# Design review: a nanobody against a SUI1 domain-containing protein

The target was a SUI1 domain-containing protein from Pentapetalae, possibly a single domain of the full protein. Its site comprised two helical stretches and their neighbouring loops. All structures were modelled, so every effect on binding described here is a prediction rather than a measurement.

Target sequence: MIGSEIEIPTHFDPFTEAKELGGVGAKEYIHIRIQQRNGKKKLTTVQGLKELGLEKILKDLKKELCCNGNVVQDKEHGKIIQLQGDHRKNVSQLLVQAGLVMKDQIKIHGF

Starting nanobody: EVQLVESGGGVVQPGGSLRLSCVASRIISPFGQFAWYRQTPGNQRDWLATIAYLDRTTYADSVKGRFTVSRDNAKNTVYLQMNSLRPEDTALYYCRDENKGYWGQGTLVTVSS

Co-folded model of the target and the binder:
Amino acid sequence: MIGSEIEIPTHFDPFTEAKELGGVGAKEYIHIRIQQRNGKKKLTTVQGLKELGLEKILKDLKKELCCNGNVVQDKEHGKIIQLQGDHRKNVSQLLVQAGLVMKDQIKIHGF
Amino acid sequence: EVQLVESGGGVVQPGGSLRLSCVASRIISPFGQFAWYRQTPGNQRDWLATIAYLDRTTYADSVKGRFTVSRDNAKNTVYLQMNSLRPEDTALYYCRDENKGYWGQGTLVTVSS
Repeated sequence: MIGSEIEIPTHFDPFTEAKELGGVGAKEYIHIRIQQRNGKKKLTTVQGLKELGLEKILKDLKKELCCNGNVVQDKEHGKIIQLQGDHRKNVSQLLVQAGLVMKDQIKIHGF
Repeated sequence: EVQLVESGGGVVQPGGSLRLSCVASRIISPFGQFAWYRQTPGNQRDWLATIAYLDRTTYADSVKGRFTVSRDNAKNTVYLQMNSLRPEDTALYYCRDENKGYWGQGTLVTVSS
């Protein structure tokens, strides 16, 4: 359904923003994954977010979601946000609500 | 639920300036998006400006360069600084929580010589 609710495409254009940042591979997506270590609690990872100040975003996510987390450097994928617990849906919603990404730029993965 | 109250409207001459305030009844999330709109009688509300996470802002072409949206989360307040006002800026001005869809009651700005 297009245009029936208050949509704000003219206020933000994440498609232009993502296009101007360039692509890596076929498309640039934000990947939100769940990981479970050897009998331990689950971790949510956020990969591909190209914003400056990922530490600030992490700090705000930790407060909003009431969870622990950190930013780690991955050899292949750059900086990745890690959050303790399964926050895949909530993180996706917050990033879209904040205007950082469009919903169709996010891939949520289950494991 | 958030209540939004605008203030700072008034009568001003063309070329003048006003600063509007929008006070929220609850703490503003840093992830929240807020916007300013205006409405003249018989017309739909027109979007003017949005402020989002990390204070990222966007503006309608009709006000770009003249209006500045900002916020102070410690005061639960969003501002609209309006400079170089024109008679066509005369309207009822609203703030809106873009994520939740809540509107304020509006504040009247009249620009007349």

Numbering is sequential along each chain and follows no antibody scheme. One target helix presented K56, I57, D60, L61, K63 and E64, and the other Q93, L94, V96, Q97 and A98, with E51, G99 and L100 in loops. The starting nanobody reached this surface with all three CDRs and also touched target H11 and F12.

## CDR1 and CDR3 on the helices

Step 1 combined P30->R in CDR1 with N99->Y in CDR3. P30 had rested on target D60, while N99 lay against target Q97 and hydrogen-bonded to its backbone. Predicted affinity increased, and the variant became the running best. In a shifted pose, R30 kept the D60 contact and formed a salt bridge with target E64, despite lying against the like-charged K63. Y99 covered target V96 and Q97. Charge pairing and a broader aromatic surface may both have helped.

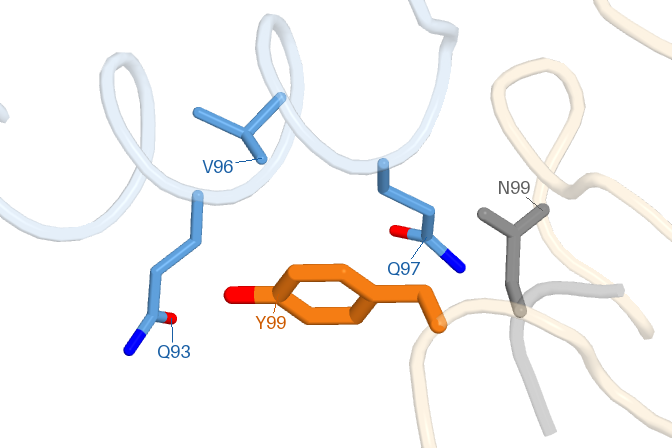
N99->Y beside target Q93, V96 and Q97, with the old side chain gray, the new one orange and target residues blue, as in all close-ups. Only one of the repeated predictions is pictured each time, with dashes for its possible hydrogen bonds; the text follows the consensus of the predictions, so the two can differ.

Step 2 made S29->R and F31->Y in CDR1. S29 had hydrogen-bonded to target E64, and F31 sat between the helices against target D60, L61, E64, L94 and A98. The pair was predicted to be severely damaging and yielded no reliable pose. Burying a hydroxyl among leucines may have been costly, as may crowding the loop with arginine.

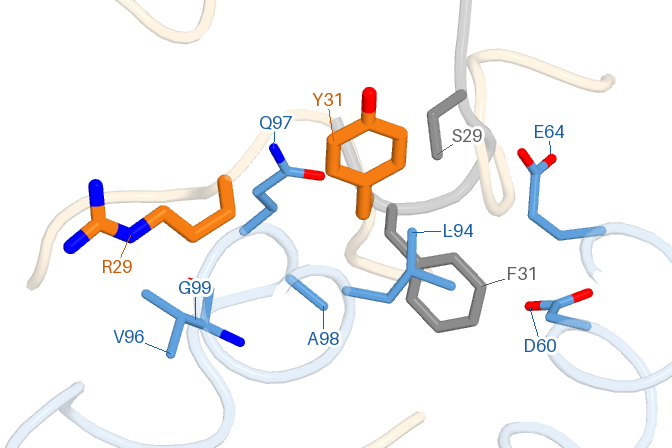
F31->Y and S29->R with target residues including D60, E64, L94 and A98.

## CDR1 and CDR2 between the helices

Step 3 joined F31->V to A52->G and Y53->T in CDR2. F31 occupied its place between the helices, and A52 grazed target A98. Y53 lay on target I57, D60, A98 and L100, with a hydrogen bond to D60. The variant was far inferior by the score, and its placement was uncertain. Replacing both rings with short, branched side chains probably left too little to cover the nonpolar surface.

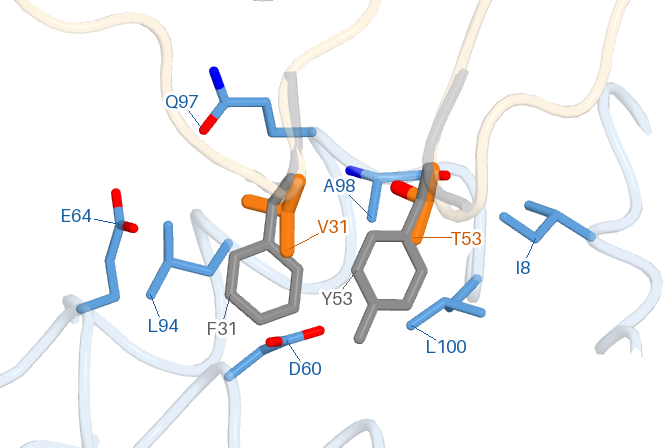
F31->V and Y53->T, laid onto the earlier pose, near target D60, E64, L94, A98 and L100.

In step 4, S29->G removed the hydroxyl bonded to target E64, and F31->R replaced the ring touching target L61 and L94. Predicted affinity decreased sharply, with no dependable pose. Although acidic residues bordered this spot, its leucines would probably make a poor environment for a charge.

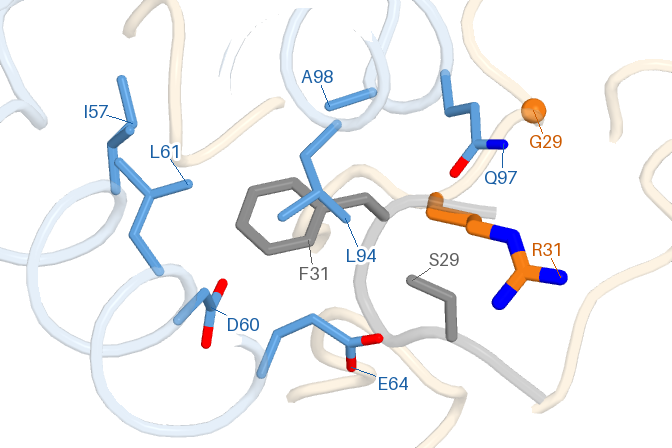
F31->R and S29->G with target I57, D60, L61, E64 and L94.

Step 5 paired Y53->K with L54->G. The tyrosine had spanned target I57, D60, A98 and L100, and the leucine had initially leaned on target K56. The modelled interaction became much weaker, and no convincing complex emerged. Lysine could in principle pair with D60, but the two substitutions likely gave up too much packing.

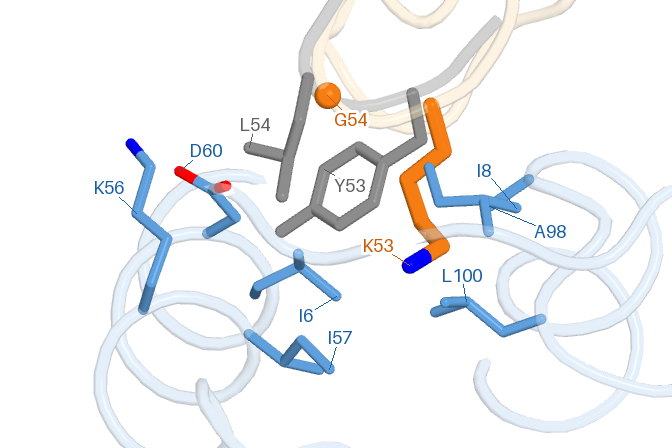
Y53->K and L54->G, laid onto the earlier pose, near target K56, I57, D60 and L100.

Step 6 tested F31->H, at the ring against target L61 and L94, and L54->W, at the leucine next to Y53. The result was far inferior by the score and could not be placed with confidence. Histidine's polarity or tryptophan's bulk could have been responsible.

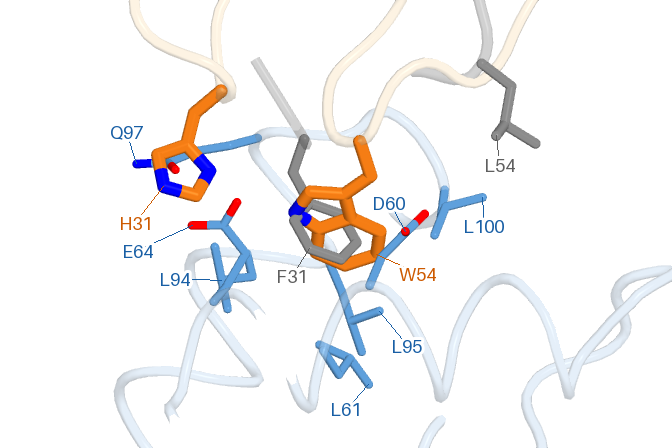
F31->H and L54->W with target D60, L61, E64, L94 and L100.

Step 7 introduced G32->V and A52->N, where the old residues had only brushed target Q97 and A98, respectively. This was predicted to be advantageous and became the running best. V32 still made little contact, but N52 settled against target G99 and hydrogen-bonded to its backbone. As the pose moved, binder S29 and the F31 backbone gained hydrogen bonds to target Q97, and the R30 backbone gained one to target E64. Binder Q33 lost its bonds to the target backbone. A short amide suits an exposed loop backbone, though valine may also have helped by restraining CDR1.

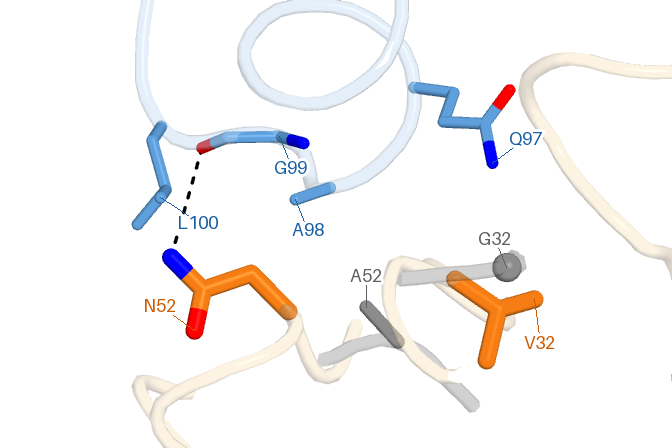
A52->N and G32->V beside target Q97, A98, G99 and L100.

Step 8 tried Y53->H and L54->T. By then Y53 hydrogen-bonded to target K56 and D60 while covering I57, A98 and L100, and L54 rested on target E51 and L100. Predicted affinity decreased greatly. H53 retained the bond to D60 but lost K56 and I57. T54 bonded to E51 and touched I57 and L100, which suggests that a new polar contact could not make up for the reach of the larger residues.

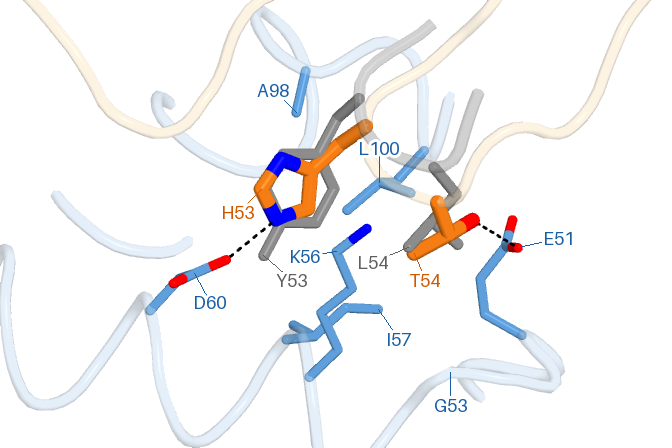
Y53->H and L54->T with target E51, K56, I57, D60 and L100.

Step 9 made F31->L and N52->Q, changing the ring that bridged both helices and the amide bonded to target G99. The modelled interaction weakened markedly. In an altered pose, L31 touched only target D60 and L61, and Q52 bonded to the backbone of target Q97 instead of G99. Binder S29 lost both hydrogen bonds, although R30 gained a salt bridge to target D60. Even chemically similar replacements apparently disturbed a fit that depended on shape and length.

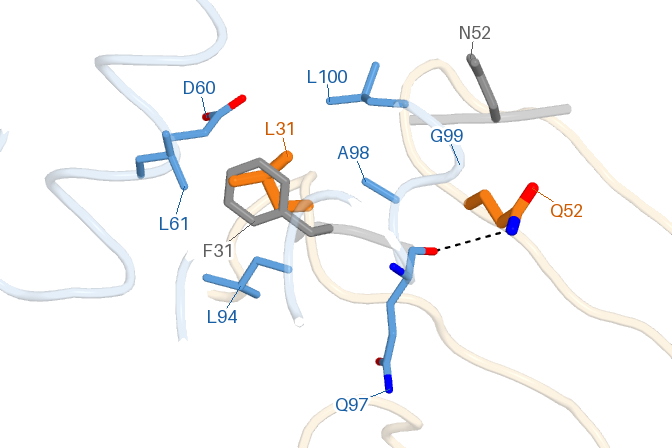
F31->L and N52->Q with target D60, L61, L94, Q97 and G99.

Step 10 combined F31->L with Y53->N, at the rings lying on target L61 and L94 and on target I57 and L100, respectively. These substitutions were predicted to be highly damaging, and the pose was unresolved. Asparagine could offer hydrogen bonds, but presumably little of tyrosine's nonpolar coverage.

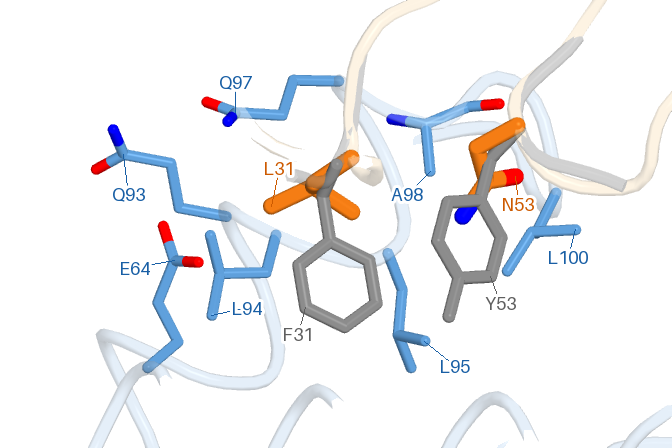
F31->L and Y53->N, laid onto the earlier pose, near target E64, L94, A98 and L100.

## CDR2 and CDR3 around the target loops

Step 11 coupled N52->R with the reversion Y99->N. N52 had bonded to target G99, and Y99 had covered target Q93, V96 and Q97. The variant was much inferior by the score. R52 found no lasting partner, while N99 regained its bond to the Q97 backbone. The pose shifted, and the CDR1 hydrogen bonds acquired in step 7 disappeared. Arginine may have been too long for the space beside G99, but the lost tyrosine could also have mattered.

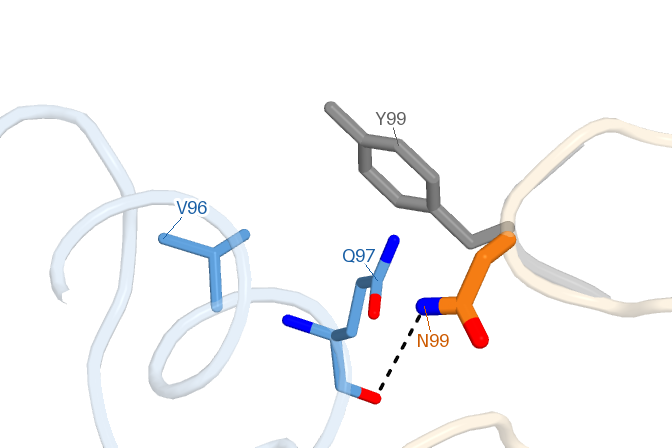
Y99->N beside target V96 and Q97, with the old binder laid onto the new pose.

Step 12 brought together Y53->S, R56->V and Y99->F. Y53 had covered the patch around target I57, binder R56 had formed a salt bridge with target E51, and Y99 had lain on target Q93, V96 and Q97. Predicted affinity decreased steeply. With the binder repositioned, S53 kept backbone hydrogen bonds but packed only against target A98, and V56 had no stable contact. F99 still covered V96 and Q97, so the CDR2 losses seemed the likelier cause.

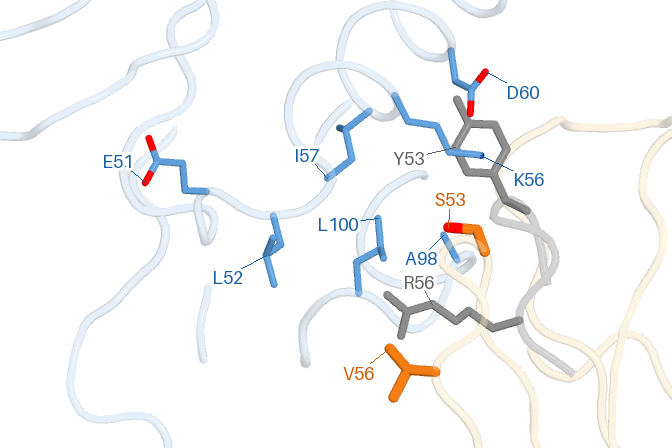
Y53->S and R56->V with target E51, K56, I57, D60 and L100.

## The helical face and its margins

Step 13 made F31->L and Y53->D, replacing two rings that both touched target D60 and A98. The modelled interaction was far weaker, with no trustworthy pose. Beyond the lost packing, aspartate would likely have put a negative charge beside D60.

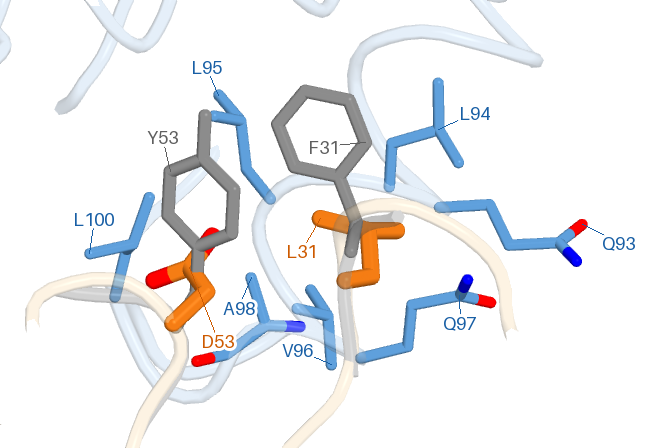
Y53->D and F31->L, laid onto the earlier pose, near target L94, Q97, A98 and L100.

Step 14 comprised I28->T in CDR1 and R96->T and K100->N in CDR3. I28 had just reached target E64, R96 had no persistent target contact, and K100 had skimmed target Q93 and Q97. The variant was superior by the score and was carried forward as the running best. Neither threonine engaged the target, N100 only grazed Q97, and binder Q33 gained packing on target A98. These contacts did not explain the gain, which may have involved loop shape or reduced positive charge.

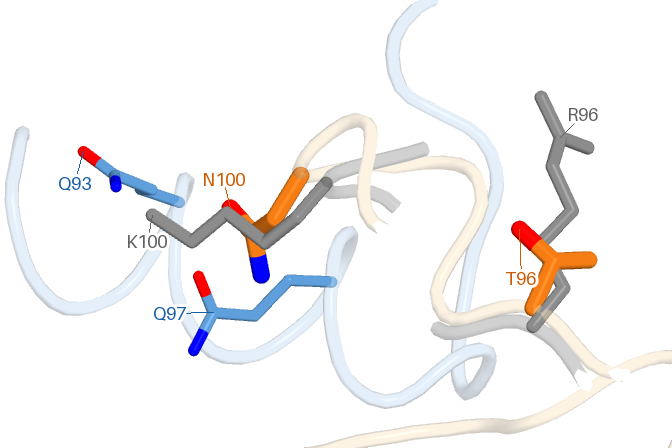
K100->N and R96->T near target Q93 and Q97.

Step 15 tested R30->E and F31->Y. R30 had lain on target D60 near K63, and F31 still spanned the helices. The pair was predicted to be strongly damaging. In a displaced pose, E30 formed a salt bridge with K63 but sat near the like-charged D60. Y31 bonded to the backbones of target I57 and L61 and lost contact with E64, while binder Y53 lost its packing on I57. Accommodating the hydroxyl may have disturbed the neighbouring ring, though the charge reversal was an equally plausible cause.

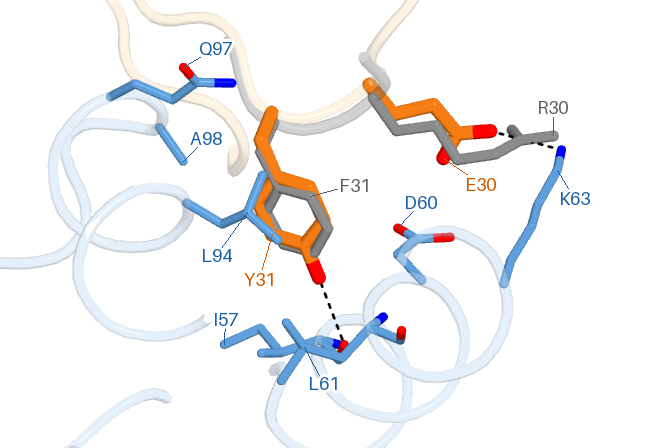
F31->Y and R30->E with target I57, D60, L61, K63 and L94.

Step 16 made Y53->R and R56->L, replacing the ring bonded to target K56 and D60 and the salt-bridge partner of target E51. Predicted affinity decreased by a wide margin, and no pose was credible. Leucine could not pair with E51, and arginine may have been repelled by K56.

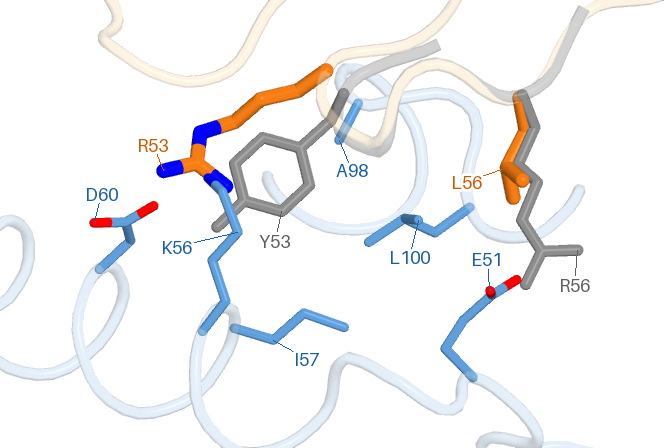
Y53->R and R56->L, laid onto the earlier pose, near target E51, K56, I57 and D60.

## The resulting interface

The overall best came from step 14 and carried I28->T, P30->R, G32->V, A52->N, R96->T, N99->Y and K100->N. It was far superior to the start by the score. Its confidently predicted interface no longer included target H11 or F12.

Final nanobody: EVQLVESGGGVVQPGGSLRLSCVASRITSRFVQFAWYRQTPGNQRDWLATINYLDRTTYADSVKGRFTVSRDNAKNTVYLQMNSLRPEDTALYYCTDEYNGYWGQGTLVTVSS

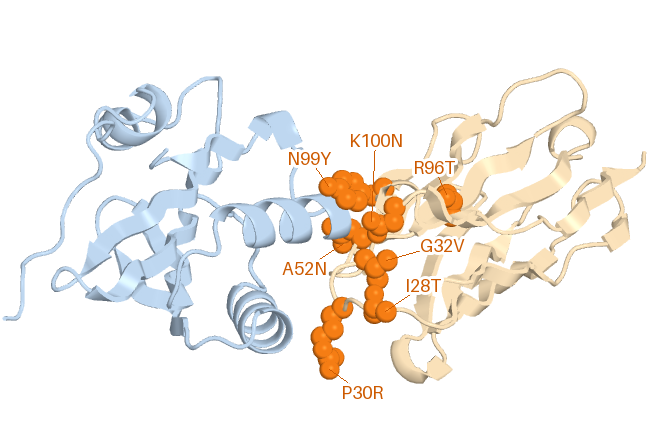
The final complex, with the target pale blue, the binder pale orange and side chains that differ from the start as orange spheres.

Substitutions were never tested singly, so individual preferences remain inferences. The predictions favored two aromatic anchors on the binder: F31 against target L61, L94 and A98, and Y53 across target I57 and L100, with hydrogen bonds to K56 and D60. Every variant that replaced either ring scored far lower.

Around these anchors, the models favored a small hydroxyl at binder position 29 for target E64 and Q97, arginine at 30 beside target D60, and a short amide at 52 for the target G99 backbone. They also favored leucine at 54 against target L100, a positive charge at 56 for target E51, and an aromatic ring at 99 over target V96 and Q97. Small polar residues were accommodated at peripheral positions 28, 96 and 100. The predictions argued against shrinking or charging either anchor, adding polarity at 31, lengthening the side chain at 52, or trading broad packing for an isolated polar contact.